A binder for this site on a nuclear transport factor 2 family protein from Paracoccaceae faces a mixed chemical problem. Methionines, leucines, prolines and aromatic rings offer nonpolar surface, but they lie among charged side chains and loop backbone whose polar groups are costly to bury without a partner. Every structure and binding effect described here is computed, and none is measured.

The target sequence is: MTFSFRDAERRLWLEGAEAFRDLLHDDAVMTLAMPGPVMSGDAIHDSIRDLPRWDDVTFRSVREADHIATHVFAYEAEGRRDGQNLYRAACLSVWANGDDGWRLIAHSQLPGDATGERHDA

The starting minibinder, 64 residues long, is: SEKDKKIVRELIRSMRENLPPEARKKLREALKKHPNPKNARELLRILNREMPEQEFYIPFAAPD

Predicted complex (target, then binder):
């Protein structure tokens, strides 16, 4: 065992284009963290290519599930970047295992500030 | 590049279709002030400056 879904997810937040080249499935789909289209294929890579990285990210309330060749990694993210308010989002990632290892095949973020805070205990 | 322009057009189109009316008005005003963003990074920089309450993020990527 050497693959860590937490570490791989962290790479996607912190390392940008290199992580996506290594970890994004060719058929991956992703929603935006705002009202917008579902992105897939080259649009994902092109969107990430030159955008800044977070300085740090913390994952809370992690929930995981497995199915044949599939792993779900659900979490609440806190992204930190100097000079910015903390970014909070509820996130869902789906990882698929294939001939070239585990790759992210689906991702969605729902920002917490855009939807208000949850008051659940 | 052609890819960059396509992404910008798709983002703008989707925002026009999906933002509430007041936010769409702000989007229109922002784009009048800053026409022809070169790529998604520049578009997001403009929008987060002009519409800070909306917090436009591409997943995994940070704002400028």
């Amino acid at each position: 065992m050497t693959f860590s879904f937490r570490d791989a997810e962290r790479r996607l937040w912190l390392e940008g284009a290199e992580a996506f080249r290594d970890l994004l499935h060719d058929d991956a789909v992703m929603t935006l963290a705002m009202p917008g289209p579902v992105m897939s294929g080259d649009a994902i890579h092109d969107s990430i290519r030159d955008l800044p990285r977070w300085d740090d990210v913390t994952f809370r309330s992690v929930r995981e599930a497995d199915h044949i060749a599939t792993h779900v990694f659900a979490y609440e993210a806190e992204g930190r970047r100097d000079g910015q308010n903390l970014y909070r989002a509820a996130c869902l990632s789906v990882w698929a295992n294939g001939d070239d290892g585990w790759r992210l095949i689906a991702h969605s973020q729902l920002p917490g500030d855009a939807t208000g805070e949850r008051h659940d205990a | 590049s052609e890819k960059d322009k396509k992404i910008v057009r798709e983002l703008i189109r989707s925002m026009r279709e999906n933002l509430p009316p007041e936010a769409r008005k702000k989007l229109r005003e922002a784009l009048k002030k800053h026409p022809n963003p070169k790529n998604a990074r520049e578009l997001l920089r403009i929008l987060n400056r002009e519409m800070p309450e909306q917090e436009f993020y591409i997943p995994f990527a940070a704002p400028d």

Replacements always refer to the binder, and each variant is built on and compared with the current lead, initially the starting design.

Variant 1, K3R/I7L/R41A, alters two positions in helix 1 and one in helix 3. The old residues have no assignable contacts, because the starting design lacks a reliable pose. The change is predicted to boost binding greatly, and this becomes the current lead. R3 forms salt bridges with target D42 and D46, L7 rests on target A43, D46 and S47, and A41 lies against target D50 and L51. Charge pairing and a small side chain at a close approach plausibly both help, though their shares cannot be separated.

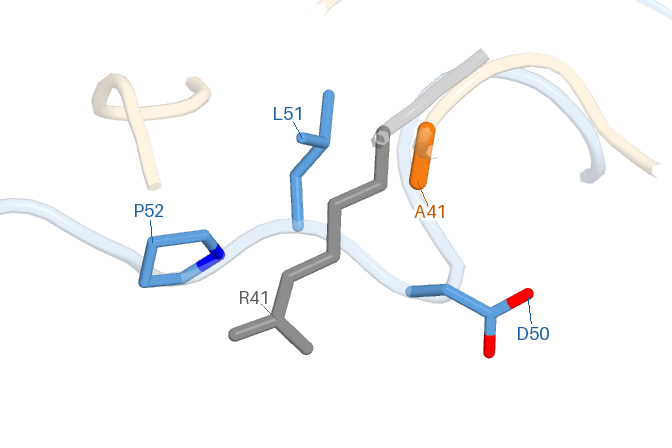
R41A near target D50, L51 and P52, with the old side chain gray, the new one orange and target residues blue. Here and below, any dashes link polar atoms that lie close in one sampled model; only those that persist from model to model count as bonds in the text.

Variant 2 is A41P/Y57F/F60L. Binder A41 touches target D50 and L51; in the C-terminal loop, Y57 meets target W54 and Y87, while F60 sits among target L12, W13, F20, M30, L104 and H107. The modelled interaction gets much weaker, and no dependable pose remains. Leucine may underfill the aromatic pocket, and proline may disturb helix 3.

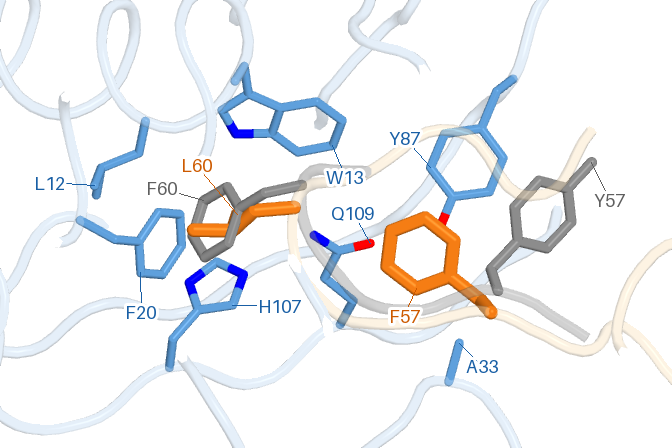
F60L and Y57F with target L12, W13, F20, Y87 and H107.

In variant 3, E10S/E55D/Y57K, the tyrosine against target W54 and Y87 is replaced along with two glutamates: E10 has no steady partner, and E55 grazes target A33. It comes out ahead in the prediction and takes over as the current lead. K57 keeps both aromatic neighbours, S10 brushes target P37, and D55 makes no lasting contact. Elsewhere, binder N18 reaches target P35, and the binder's tail reaches target Q84. Lysine can lay its methylenes along a ring, and less negative charge may suit the site's acidic residues.

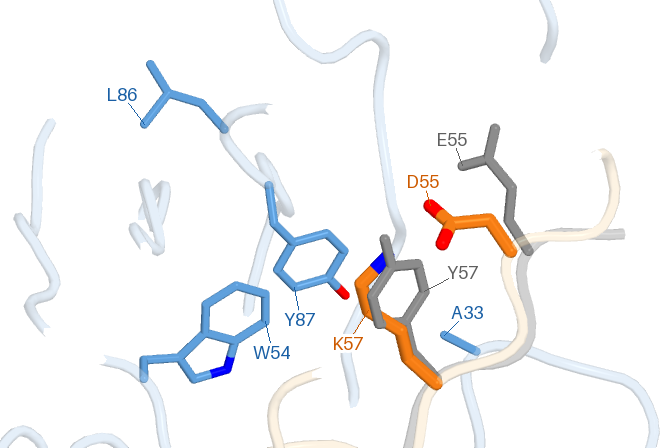
Y57K and E55D with target A33, W54 and Y87.

Variant 4, L7I/A41P/F56L, changes residues that lie on target M39, D46 and S47 (L7), D50 and L51 (A41), and M34 (F56). It is predicted to diminish binding sharply, leaving the binder without a credible placement. Proline at 41 is again suspect, since it lacks the backbone NH used in helical hydrogen bonding, but the other replacements could also contribute.

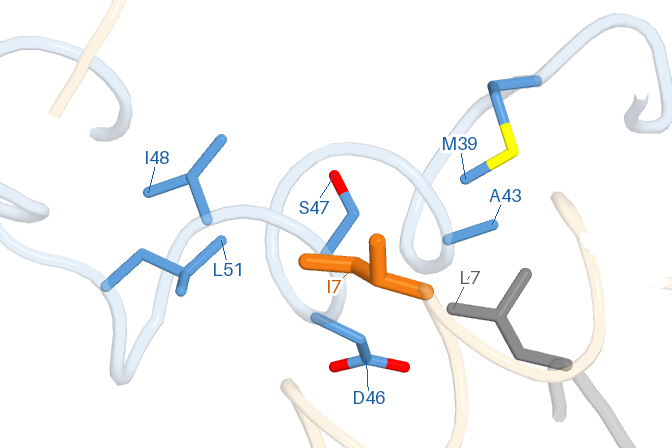
L7I, overlaid on the earlier pose, beside target M39, A43, D46 and S47.

Variant 5 carries N18Q/A62K/D64P. N18 touches target P35, A62 lies along target P52, R53 and W54 with a backbone hydrogen bond to P52, and D64 makes a backbone hydrogen bond to target Q84. Predicted binding is essentially unchanged, so the current lead stays. Q18 and K62 add hydrogen bonds to the backbones of target G36 and R53, respectively, and P64 meets target L51. The tail's contacts with Q84 disappear, however, so gains and losses may cancel.

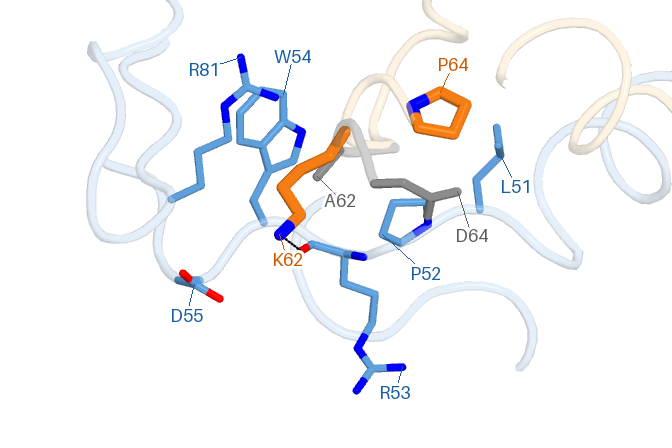
A62K and D64P with target L51, P52, R53, W54 and R81.

Variant 6, L44M/A61F/A62P, replaces helix 3's L44, which rests on target M34, and two loop alanines: A61 touches target L51 and makes a backbone hydrogen bond to target W54, while A62 bonds to target P52. It comes out behind in the prediction. F61 reaches target G16, F20, I48 and L51, but both hydrogen bonds vanish and M44 has no steady contact. The added nonpolar surface apparently fails to repay these losses; proline cannot donate a backbone hydrogen bond at all.

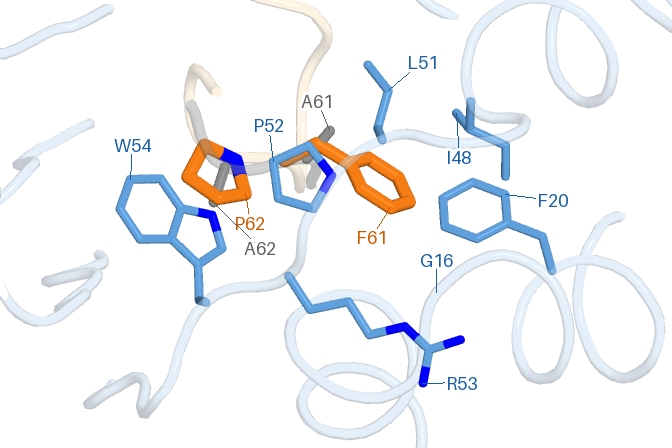
A62P and A61F with target F20, I48, L51, P52 and W54.

Variant 7, L44T/A61L/D64A, again alters the residues on target M34 and L51, together with the aspartate bonded to target Q84. The modelled interaction becomes far weaker, with no trustworthy pose. Threonine offers less nonpolar surface than leucine, and a bulkier residue 61 may displace the loop backbone.

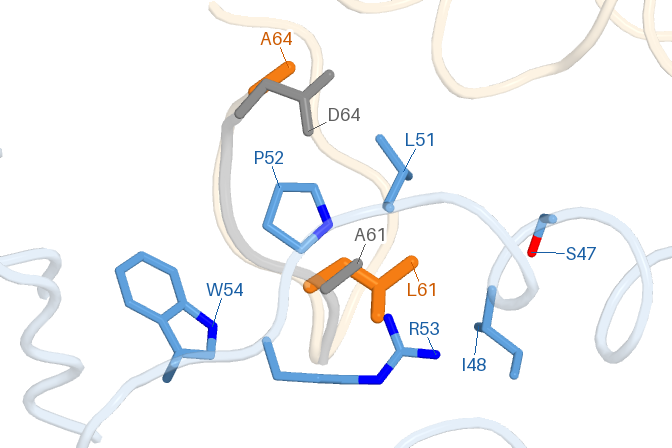
A61L and D64A near target I48, L51, P52 and W54.

Variant 8 combines D4E/N18Y/A61F. D4 forms a salt bridge with target R49 while sitting near the like charge of target D46; N18 touches target P35, and A61 target L51 and W54. The prediction puts it far behind. E4 keeps the salt bridge and Y18 still meets P35, while F61 again gains nonpolar neighbours but loses the bond to W54. Binder S14 also loses its bond to target G36. A ring at 61 may shift the loop, although the contacts hardly explain so large a drop.

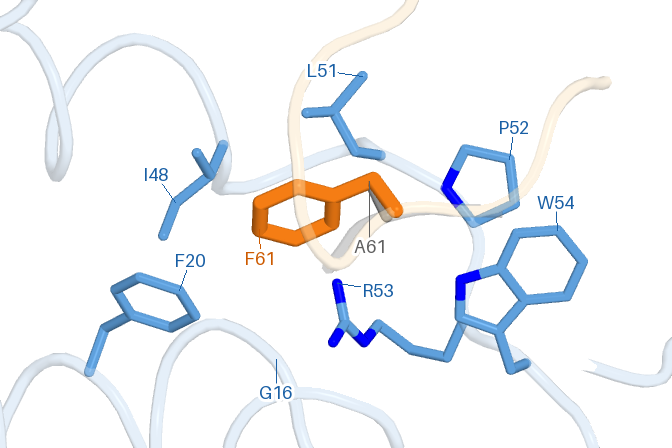
A61F among target G16, F20, I48, L51 and W54.

In variant 9, L11A/M15F/A62R, L11 covers target M34 and P37, M15 skims target M34 and P35, and A62 follows target P52 to W54. A steep loss of binding is predicted, and the pose becomes uncertain. Since a long cation at 62 is tolerated in variant 5, the reshaped nonpolar face of helix 1 is the likelier cause.

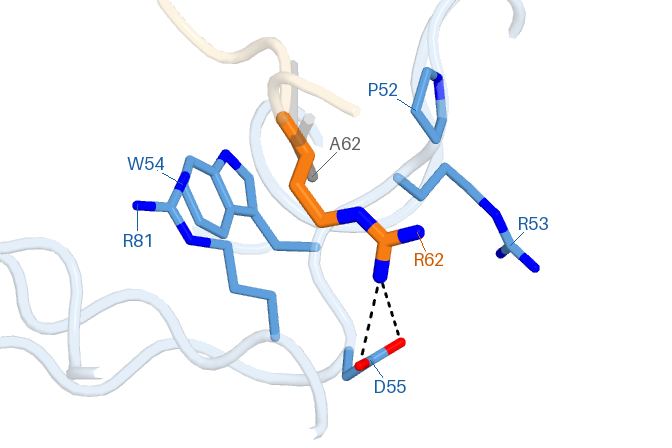
A62R beside target P52, R53, W54 and R81.

Variant 10, F56L/F60I/A62K, replaces the phenylalanines on target M34 and in the aromatic pocket, plus the alanine bonded to target P52. The modelled interaction weakens drastically and yields no settled pose. K62 also occurs in the neutral variant 5, so suspicion falls on the loss of the two rings, whose broad faces aliphatic side chains cannot reproduce.

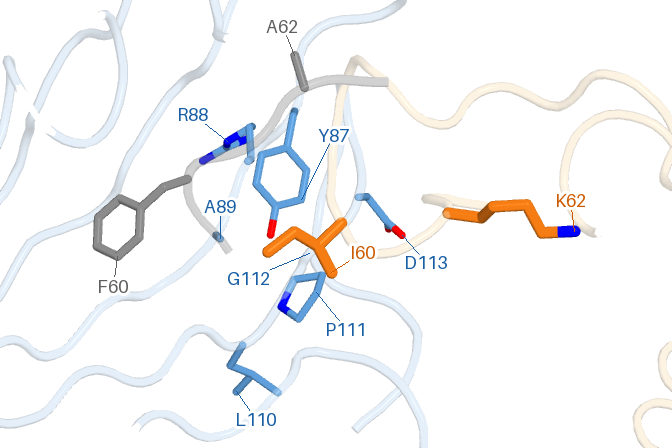
F60I and A62K, overlaid on the earlier pose, with target Y87, R88, P111 and D113.

Variant 11 is L44R/P59A/F60R. L44 contacts target M34, P59 contacts target M30, L32 and Q109, and F60 occupies the pocket. It comes out far behind in the prediction, without a reliable placement. Burying arginine among nonpolar residues should be costly, and removing proline may loosen the loop.

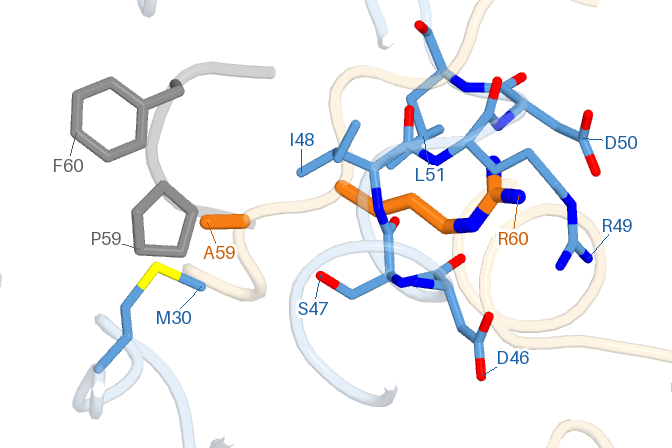
F60R and P59A, overlaid on the earlier pose, with target M30, S47, I48 and L51.

Variant 12, R3E/A41R/A62P, changes the arginine paired with target D42 and D46, the alanine against target D50 and L51, and the alanine bonded to target P52. It is predicted to diminish binding severely, and no convincing pose emerges. Each replacement is a plausible liability: glutamate faces acids, arginine restores the starting bulk at 41, and proline removes a backbone donor.

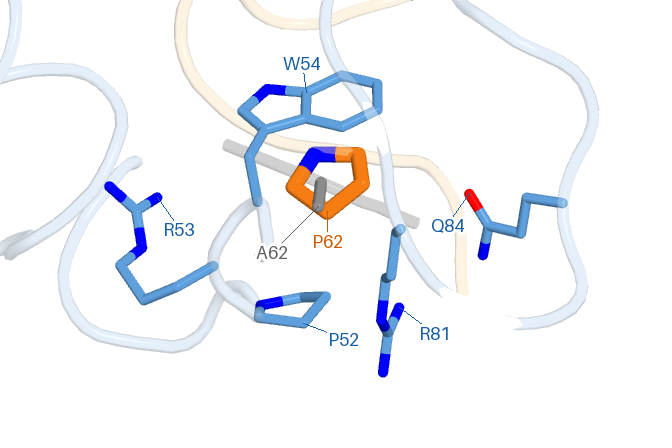
A62P with target P52, R53, W54, R81 and Q84.

Variant 13 introduces A40I/A62V/P63L. A40, in helix 3, only grazes target S47; A62 lies along target P52 to W54; and P63 touches target W54 and Q84, with a backbone hydrogen bond to target R81. The modelled interaction gets stronger, making this the current lead. I40 contacts target M39 and makes a backbone hydrogen bond to S47. V62 keeps the bond to P52 and extends to R81 and Q84, whereas L63 makes only slight contact. Better packing with the backbone pairing intact may outweigh the loss of salt bridges from binder R3 to target D42 and from binder D4 to target R49.

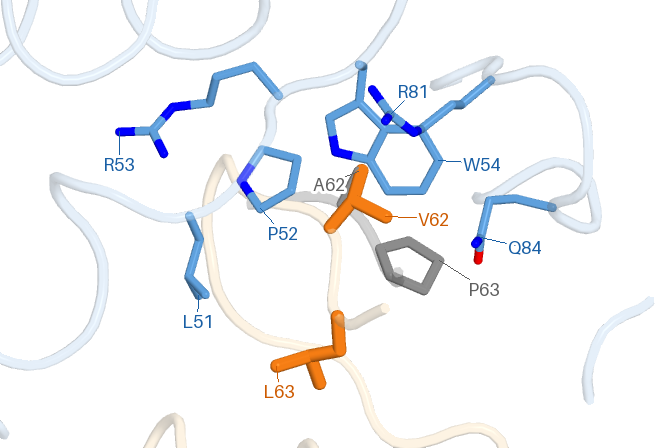
A62V and P63L with target L51, P52, W54, R81 and Q84.

In variant 14, L7V/N39H/L63M, L7 now rests on target P37, N39 hydrogen-bonds to the backbone of target D46, and L63 skims target L51 and Q84. The prediction places it far behind. The pose shifts: V7 meets target A43, H39 bonds to target R49, M63 touches L51, and binder L11 leaves target L32. Shortening residue 7 and changing the partner of 39 may pull helix 1 out of position.

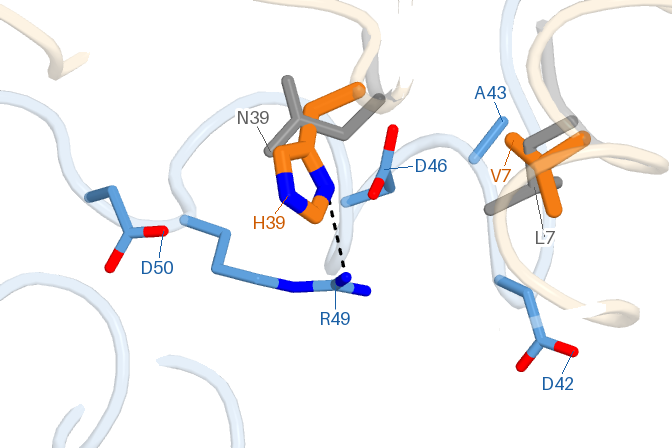
L7V and N39H, with the old binder overlaid on the new pose, near target A43, D46 and R49.

Variant 15, S14Q/N39S/K57Y, replaces residues bonded to the backbones of target P35 (S14) and D46 (N39), and the lysine on target Y87. Modelled binding is much weaker. Q14 merely touches target P37, and S39 has no steady partner, while Y57 meets target A33 and P111 and bonds to the backbone of target Q109. The new side chains at 14 and 39 probably have the wrong reach for the original hydrogen bonds.

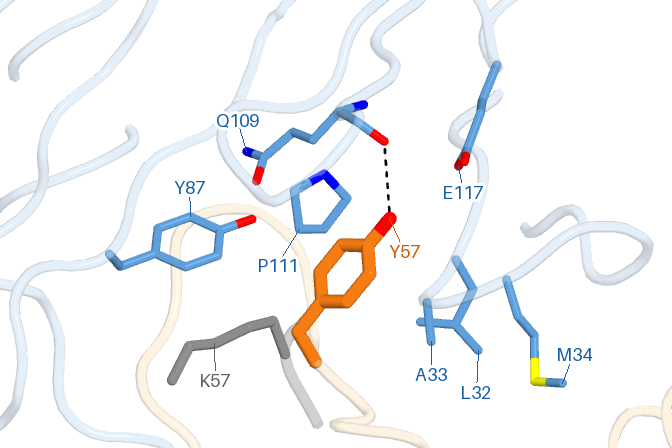
K57Y with target A33, Y87, Q109 and P111.

Variant 16 is D55S/I58V/P59S. D55 brushes target N85, I58 lies on target I48 and L51, and P59 on target I48 and Q109. It is predicted to diminish binding heavily, and the pose is no longer dependable. Smaller side chains and a more flexible backbone may undermine the stretch that positions binder F60.

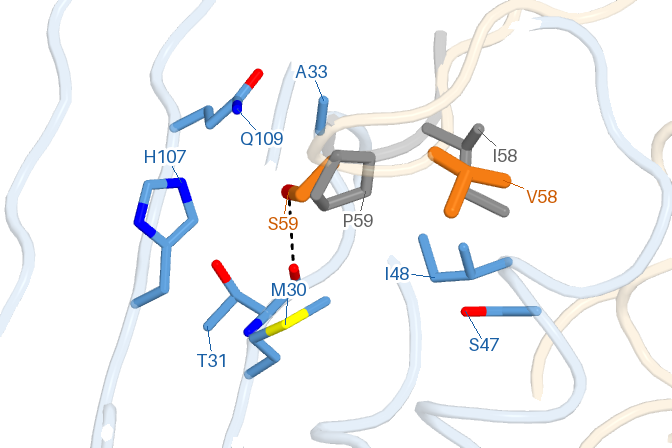
P59S and I58V with target M30, I48, H107 and Q109.

Variant 17, Q54R/F56W/K57F, alters a glutamine with no steady partner and the residues on target M34 and Y87. It falls far behind in the prediction. R54 remains unengaged, W56 only skims target A33 and M34, and F57 spreads over target L32, A33, Y87, Q109 and P111. Meanwhile, binder N39 loses its bond to target D46, and binder I40 leaves target M39. The larger side chains may gain local contact by unseating the rest of the binder.

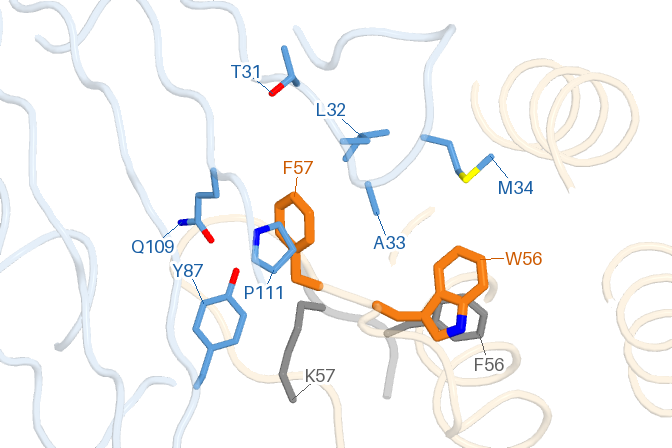
K57F and F56W with target L32, A33, M34, Y87 and P111.

Variant 18, Q54N/I58V/F60Q, changes the same free glutamine, the isoleucine on target I48 and L51, and the pocket phenylalanine. The modelled interaction gets far weaker, with no credible pose. A polar amide is probably a poor substitute for the buried ring, and valine may cover less of the neighbouring surface.

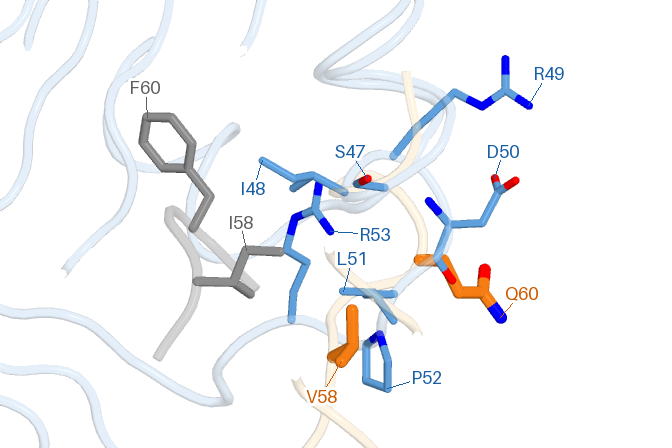
F60Q and I58V, overlaid on the earlier pose, with target S47, I48, L51 and P52.

In variant 19, L44K/E53F/D55L, the old residues only graze target M34, E117 and N85, respectively. A large drop in binding is predicted, and the placement becomes unreliable. Such slight contacts do not explain the result; L44 may instead support the binder's own fold.

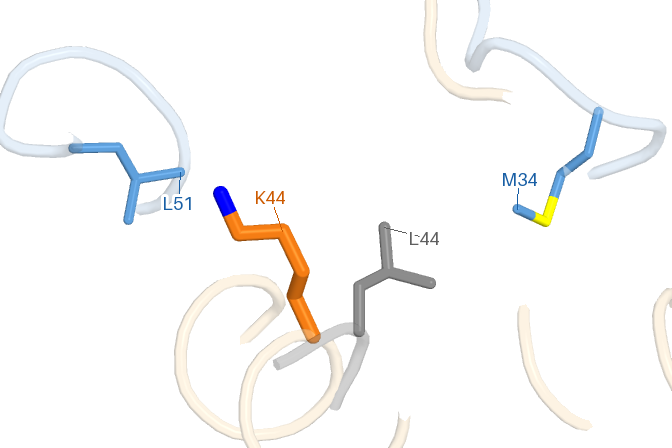
L44K, overlaid on the earlier pose, near target M34 and L51.

The best design overall is variant 13, which comes out far ahead of the start in the prediction and has a confidently modelled interface. It carries K3R/I7L/E10S/A40I/R41A/E55D/Y57K/A62V/P63L.

Its sequence is: SERDKKLVRSLIRSMRENLPPEARKKLREALKKHPNPKNIAELLRILNREMPEQDFKIPFAVLD

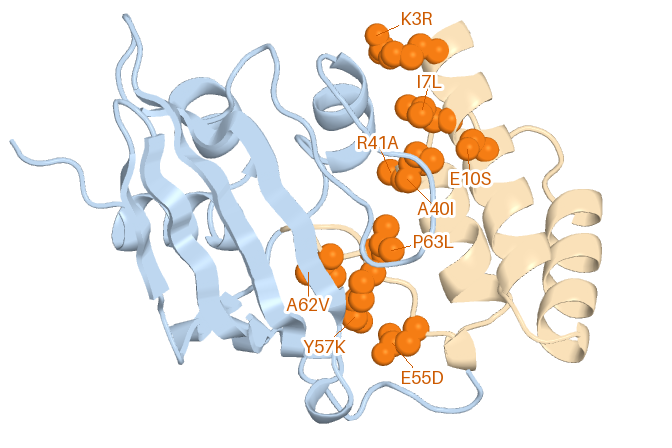
The final complex, with the target pale blue, the binder pale orange and side chains that differ from the start as orange spheres.

Because replacements always come in groups, the preferences at single positions remain inferences. The predictions favor a binder whose C-terminal loop places F60 among target L12, W13, F20, M30, L104 and H107; every variant replacing that ring loses a reliable pose. Around it, they favor F56 on target M34, lysine at 57 on target Y87, I58 and P59 on target I48, a small residue at 61, and a residue such as valine at 62 that can still pair its backbone with target P52.

In the helices, the predictions favor leucines at 7 and 11 against target P37, arginine at 3 near the target's acidic helix, isoleucine at 40, alanine at 41 and leucine at 44. Binder S14 and N39 supply short polar side chains that bond to the target backbone. The changes to avoid are smaller, polar or charged residues at 60, proline at 41 or 62, and added bulk at 61 or aromatic rings at 57 that gain local contacts while hydrogen bonds are lost.